Client: My target is 5-formyltetrahydrofolate cyclo-ligase from Paraglaciecola: MHKLLGLETSQRQAIRSDYRKKRQALSSKEQSTAAHNLLKTCLTSTTLAQSKTIACYIANDGEIDPVAIIDYCWQQGKRVLLPVLHPFSKGHLLFVEYHPKSPTRKNVYGIDEPIANSTNIHTLDNIELILTPLVAFDAKGNRLGMGGGYYDRTLAPIRRDSLPTQLIGLAHTCQQTDQLLTDSWDIPLNAIATPDQFFDVS

My starting antibody Fv is: VH: QVQLVQSGAEVKKPGSSVKVSCKASGGTFSSNTVSWVRQAPGQGLEWMGRIIVKNGYTNYAQKFQGRVTITADESTSTAYMELSSLRSEDTAVYYCASLKISSFTGEIDDDIWGQGTMVTVSS VL: DIQMTQSPSSLSASVGDRVTITCRASQGGETLFAWYQQKPGKAPKLLIYDEFNLYTGVPSRFSGSGSGTDFTFTISSLQPEDIATYYCQQLSADSTTFGGGTKVEIK

Co-folded model of the target and the binder:
């Protein structure tokens, strides 16, 4: 499927805008409660507990905050990675180790990111679990992100090379919709987790 | 969708200061970065500086260092740009722009511009 | 700060024509490029970011390419609504610089 019809593109943008508003409207207390409950939900599966190297994100734009998951990973001696802009492979990300004392710098967009070097970069085949924020999803595991090329380009080897890397989408409960029109994602998720429920998509 | 609404046009004398406001409307103010860009009549775009709203970190173009101050108030969803020691060459339309970047992908989620504020500096 | 040389400063073309605008940065480094469209009396709109990524809602006739210090913006088939001034922008962690602009008109 190369391109959706213009009408379908407009509907997806409207859904994206709607659900971004919903997650942005959550109070800081609601976000904090959701973050704690998200860890509990993720631990109902063995995937997080068994993973040694996990890529995550720093919450922004009302995204569900994985801070409790990150703290759990550090307490268990797991490696936590953050994506940073690839300095040479344009349109790609690097995955870089992140811990409380990591030196950081501002990237081109002013976002703080850990400073990459030859000792703290990990390739996809070394990453057991990637946690990604979602904009919307349905009960069948269909999802909608912000759309764009970095994610798809960077994660393409997982499917192409049949890597064992697991992908879990993280979302607030309010980001669930009755039905999404398309499953046009290049890289399928293995699961979706919310503060209230874990959806095994596989 | 969030919209950025700027304060109204101003006429100023040389040597005075101007402070332009930029308020998020139609949603919550949660942008990562607010930039200020000006455009003199018939001229191109000129970047003045930016603020990262969450932590107050600022960068200024070298040309404006020492004359410009950019601030933000998260509680009112408003950013401000103050330009001091005004000259006739500062006559321009001043724009605010809000940029949101996905923390996971590094992609631009939103690029939203205010309507512009005309500042005229004349004796 | 980095200097940006954008050319041409203006051009005139027919509907359906391929239009090409170039920008050269005085120096490279850890930087990204963007392209903006500005219609008379309106704020600029983002078209292309990170050299070649199409911003949400931007028609596919717009594209960007280039590397190092030399960058190109293309409209594959010029439309009447594309009458505007186009600006390149180089971004770094410390600063941002716009090119001088290219005014595009329809014959």

Consultant: Every structure and binding effect discussed here is computed, not measured.

Client: With each chain numbered sequentially, H: marking heavy, L: light and no prefix the target, does combining H:R50G, H:D109T, L:E30R and L:T31G favour or disfavour binding?

Consultant: It strongly disfavours predicted binding. In the parent, L:Glu30 forms a salt bridge with Arg105, which an arginine could turn into repulsion. The mutant has no reliable pose, however, so the cause is uncertain.

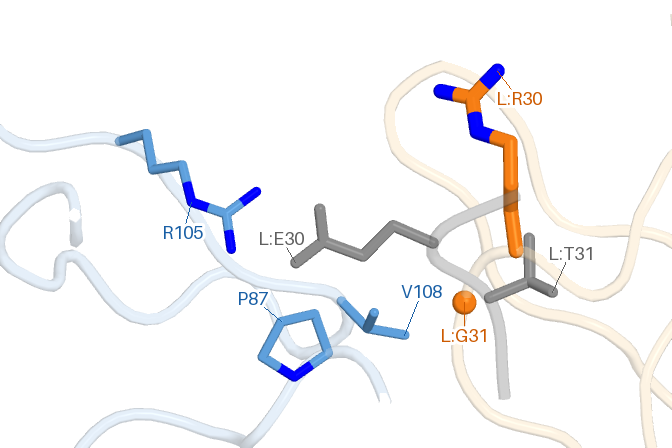
L:E30R and L:T31G overlaid on the parent's pose near Arg105, with old side chains gray, new ones orange and target residues blue. In every panel, a dashed line is a polar contact in that particular model; only those that persist from model to model count as bonds in the text.

Client: Is a mutant with H:Y57K, L:Y49L, L:F52W and L:L91S worth synthesizing for tighter binding?

Consultant: No, it is predicted to bind far worse and cannot be placed confidently. H:Tyr57 lies against Lys106, where another lysine may be repelled, and serine may forfeit L:Leu91's hydrophobic contact with Tyr109.

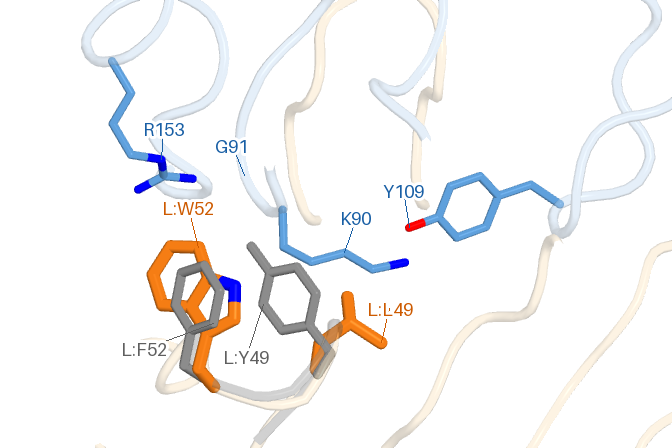
L:F52W and L:Y49L with Lys90, Tyr109 and Arg153.

Client: Do H:R50L, H:I108V, L:L32Y and L:A93S together reduce binding?

Consultant: Yes, predicted binding falls sharply. The parent's H:Ile108 and L:Leu32 both touch Tyr109, so the fit around that ring may suffer, but without a dependable pose no single change can be blamed.

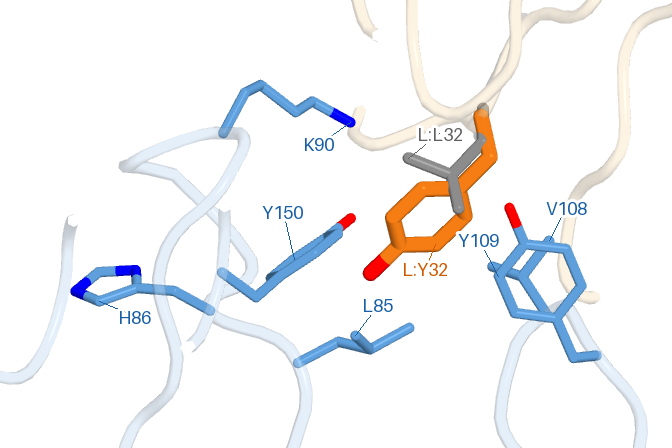
L:L32Y overlaid on the parent's pose near Leu85, Val108 and Tyr109.

Client: Is H:R50H with H:D109S likely to hurt the interaction?

Consultant: Yes, it is expected to hurt. H:His50 loses the arginine's light contact with the Val108 to Gly110 stretch. H:Ser109 removes a negative charge beside Asp61 but only grazes Met146, so lost packing may outweigh the electrostatic relief.

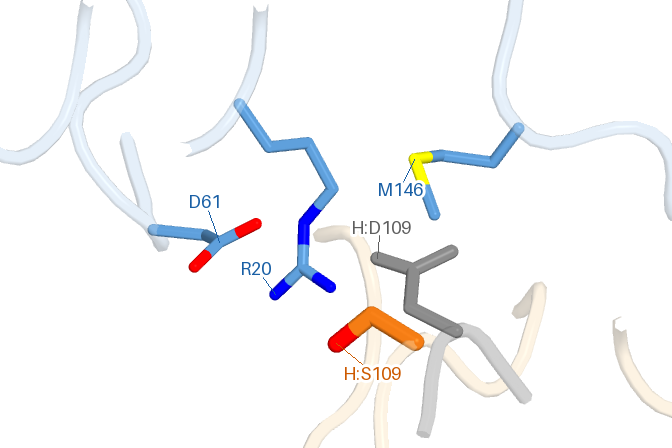
H:D109S with Arg20, Asp61 and Met146.

Client: Were the binder to carry H:F104I and L:L91D, how would it fare against the parent?

Consultant: Far worse, by prediction, with no convincing pose. H:Phe104 fills a largely hydrophobic pocket including Tyr57, Pro83, Ile130 and Tyr151. Isoleucine may fill it poorly, while aspartate puts a charge where L:Leu91 meets Tyr109.

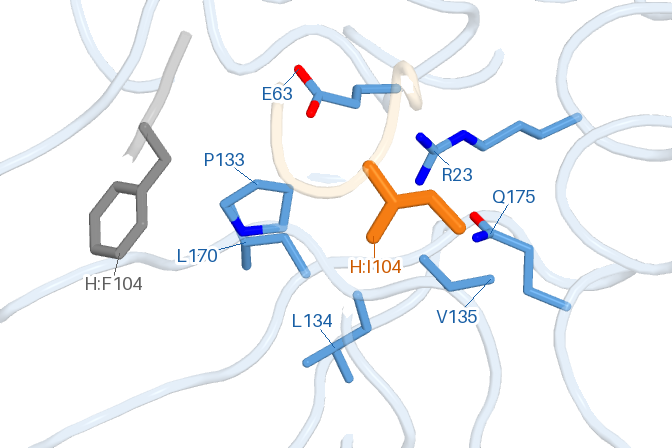
H:F104I overlaid on the parent's pose, with Pro133, Leu134 and Val135.

Client: Comment on whether H:S103N with L:A93T favours or disfavours binding.

Consultant: It does neither in the model. H:Asn103 trades serine's hydrogen bond to the Ile58 backbone for contact with Asn60, L:Thr93 settles against Asn107 and Val108, and H:Phe104 shifts. Gains and losses may cancel, and the starting design remains the parent.

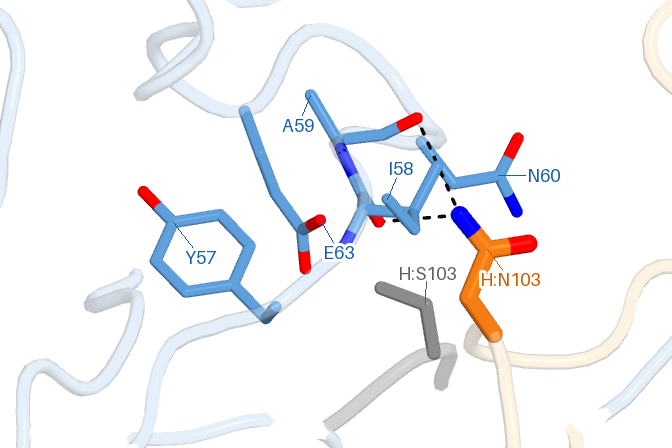
H:S103N with Ile58 and Asn60.

Client: Is the combination of H:G106I, H:I108V, H:D109Y and L:S92Y worth making?

Consultant: No, expect much weaker binding. Most of these changes add bulk, near Tyr150, Met146 and Val108. Crowding is plausible, but there is no trustworthy pose to confirm it.

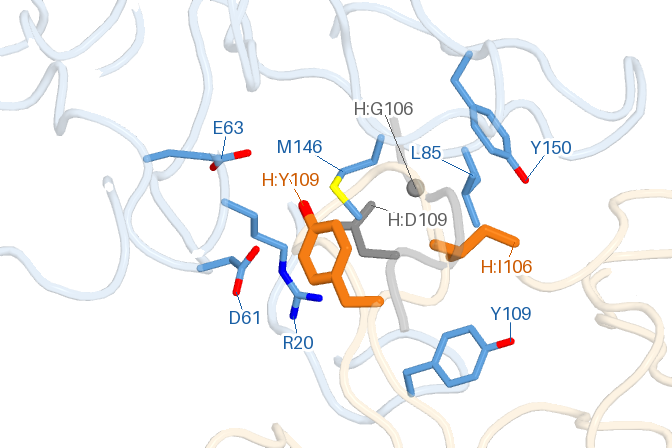
H:D109Y and H:G106I with Asp61, Leu85, Met146 and Tyr150.

Client: Does H:Y57G with H:F104L reduce binding?

Consultant: Yes, modelled binding drops. H:Gly57 gives up the contact with Lys106, and H:Leu104 rests on Ile111 instead of the phenylalanine's pocket. Losing either aromatic ring could be responsible.

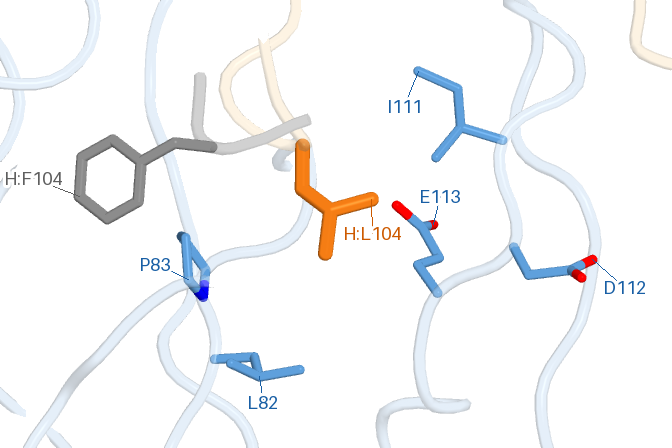
H:F104L near Pro83 and Ile111, with the parent overlaid on the mutant's pose.

Client: Are H:K54R and H:I101V likely to hurt?

Consultant: No, they are predicted to help, and both are carried forward. Where lysine only brushes Ala59, H:Arg54 hydrogen-bonds to Asn60. H:Val101 keeps its contacts with Tyr109 and Ile111 while its backbone also bonds to Asn60, and H:Thr28 bonds to Asp61. A better polar fit to this loop may explain the gain.

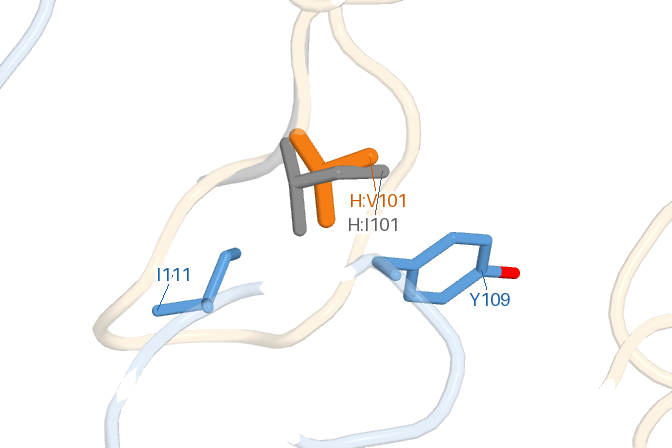
H:I101V with Tyr109 and Ile111.

Client: How would H:N55D with H:D109L fare against this new parent?

Consultant: Better, the model suggests, so both are kept. H:Asp55 turns a faint contact with Lys106 into a salt bridge, despite nearby Asp112. H:Leu109 lies against Asp61 and Met146 without aspartate's like charge, and its backbone bonds to Arg20. Better charge matching seems to outweigh lost hydrogen bonds, including those from H:Thr28 and H:Arg54.

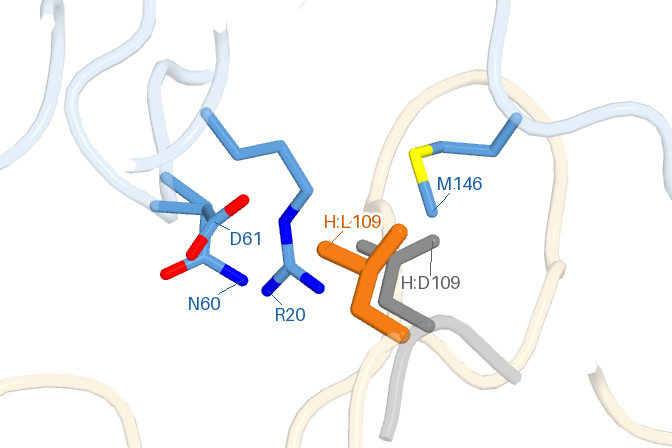
H:D109L with Arg20, Asp61 and Met146.

Client: Do H:R50I, H:I52T, H:K100D and H:L109V together favour or disfavour binding?

Consultant: They heavily disfavour computed binding. H:Asp100 replaces lysine's salt bridge to Asp61 with a like charge, H:Ile50 loses a hydrogen bond to the Val108 backbone, and H:Thr52 bonds to Gly110 but leaves Lys106. H:Val109 retains leucine's contacts, so the other changes look more suspect.

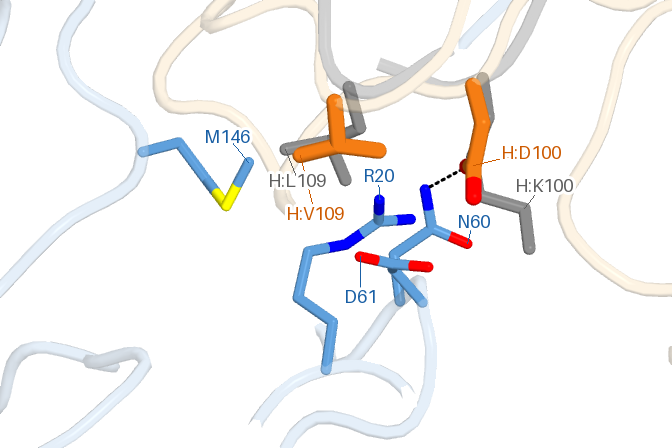
H:L109V and H:K100D with Arg20, Asn60, Asp61 and Met146.

Client: Is H:K100T with L:S92G worth synthesizing?

Consultant: Probably not; predicted binding is about the same, and the parent stays. H:Thr100 still touches Asp61 but loses the salt bridge, perhaps offset by restored hydrogen bonds from H:Ser31 and H:Arg54. L:Gly92, like serine, just skims Val108.

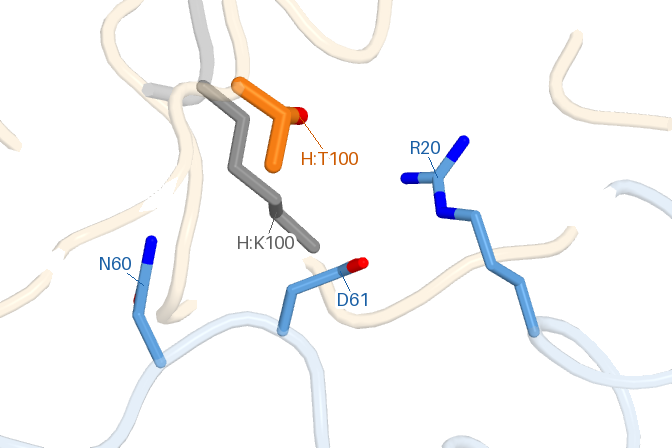
H:K100T with Arg20, Asn60 and Asp61.

Client: Does combining H:K100T, H:G106M, L:L32Y and L:S92G reduce binding?

Consultant: No, it increases predicted binding, and this mutant becomes the parent. Where glycine makes little contact, H:Met106 reaches Leu85, Leu93, Ile111, Glu113 and Tyr150, a mostly hydrophobic recess that should suit its flexible side chain. L:Tyr32 keeps Val108 and exchanges Tyr109 for Leu85, while L:Asp50 gains a salt bridge to Lys90. Since the other two changes are neutral as a pair, the gain probably comes from H:G106M, L:L32Y or both.

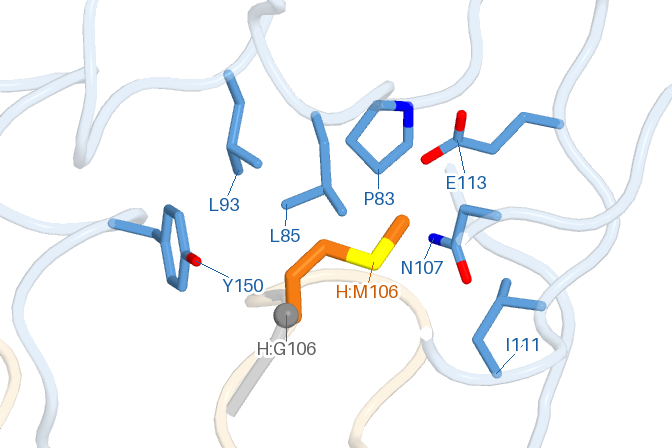
H:G106M with Leu85, Leu93, Ile111 and Tyr150.

Client: Is H:T105L with H:L109H likely to hurt?

Consultant: Yes, badly, according to the prediction. H:Leu105 touches Tyr151 as threonine does, and H:His109 keeps Arg20 and Met146 but loses Asp61. The salt bridge from L:Asp50 to Lys90 also goes. These modest differences don't readily explain so large a drop.

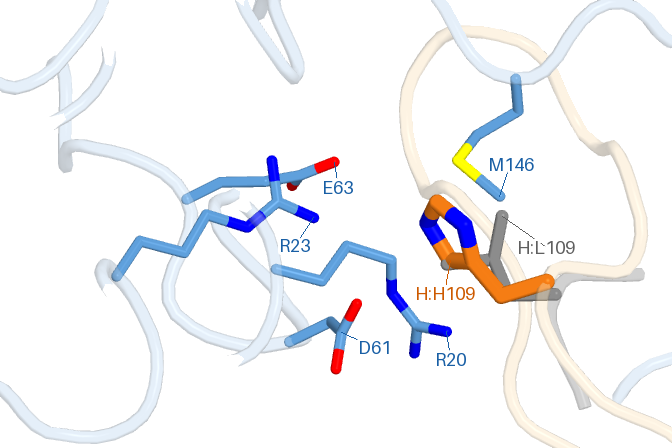
H:L109H with Arg20, Asp61 and Met146.

Client: Which design is best overall?

Consultant: The one carrying H:K54R, H:N55D, H:K100T, H:I101V, H:G106M, H:D109L, L:L32Y and L:S92G. It has a confidently modelled interface and is predicted to bind far better than the start.

Its sequence is: VH: QVQLVQSGAEVKKPGSSVKVSCKASGGTFSSNTVSWVRQAPGQGLEWMGRIIVRDGYTNYAQKFQGRVTITADESTSTAYMELSSLRSEDTAVYYCASLTVSSFTMEILDDIWGQGTMVTVSS VL: DIQMTQSPSSLSASVGDRVTITCRASQGGETYFAWYQQKPGKAPKLLIYDEFNLYTGVPSRFSGSGSGTDFTFTISSLQPEDIATYYCQQLGADSTTFGGGTKVEIK

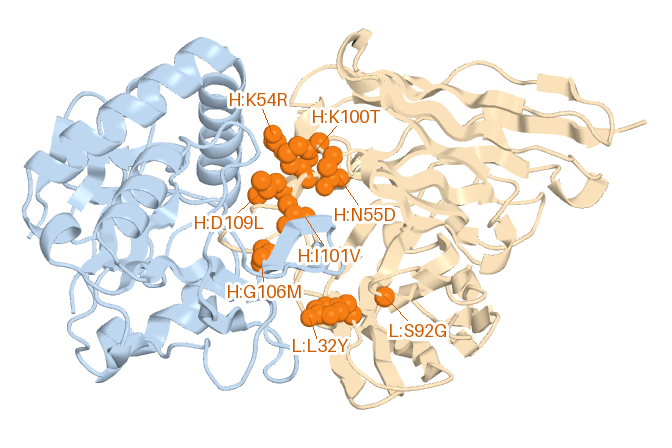
The final complex, with the target pale blue, the binder pale orange and changed side chains as orange spheres.

Client: What does this target want from a binder?

Consultant: The predictions favour a hydrophobic core in the third heavy-chain binding loop: aromatic H:Phe104 in its pocket, flexible H:Met106 beside Leu85, and aliphatic H:Leu99, H:Val101 and H:Ile108 around Tyr109. They also favour neutral H:Leu109 beside Asp61, with L:Tyr32 against Leu85 and Val108. Around that core, acids meet target bases: H:Asp55 with Lys106, H:Asp110 with Arg20 and L:Asp50 with Lys90.

They argue against acids facing Asp61, shrinking H:Phe104, and replacing H:Arg50, H:Tyr57 or L:Leu91. Because every mutant combines changes, each of these preferences remains an inference.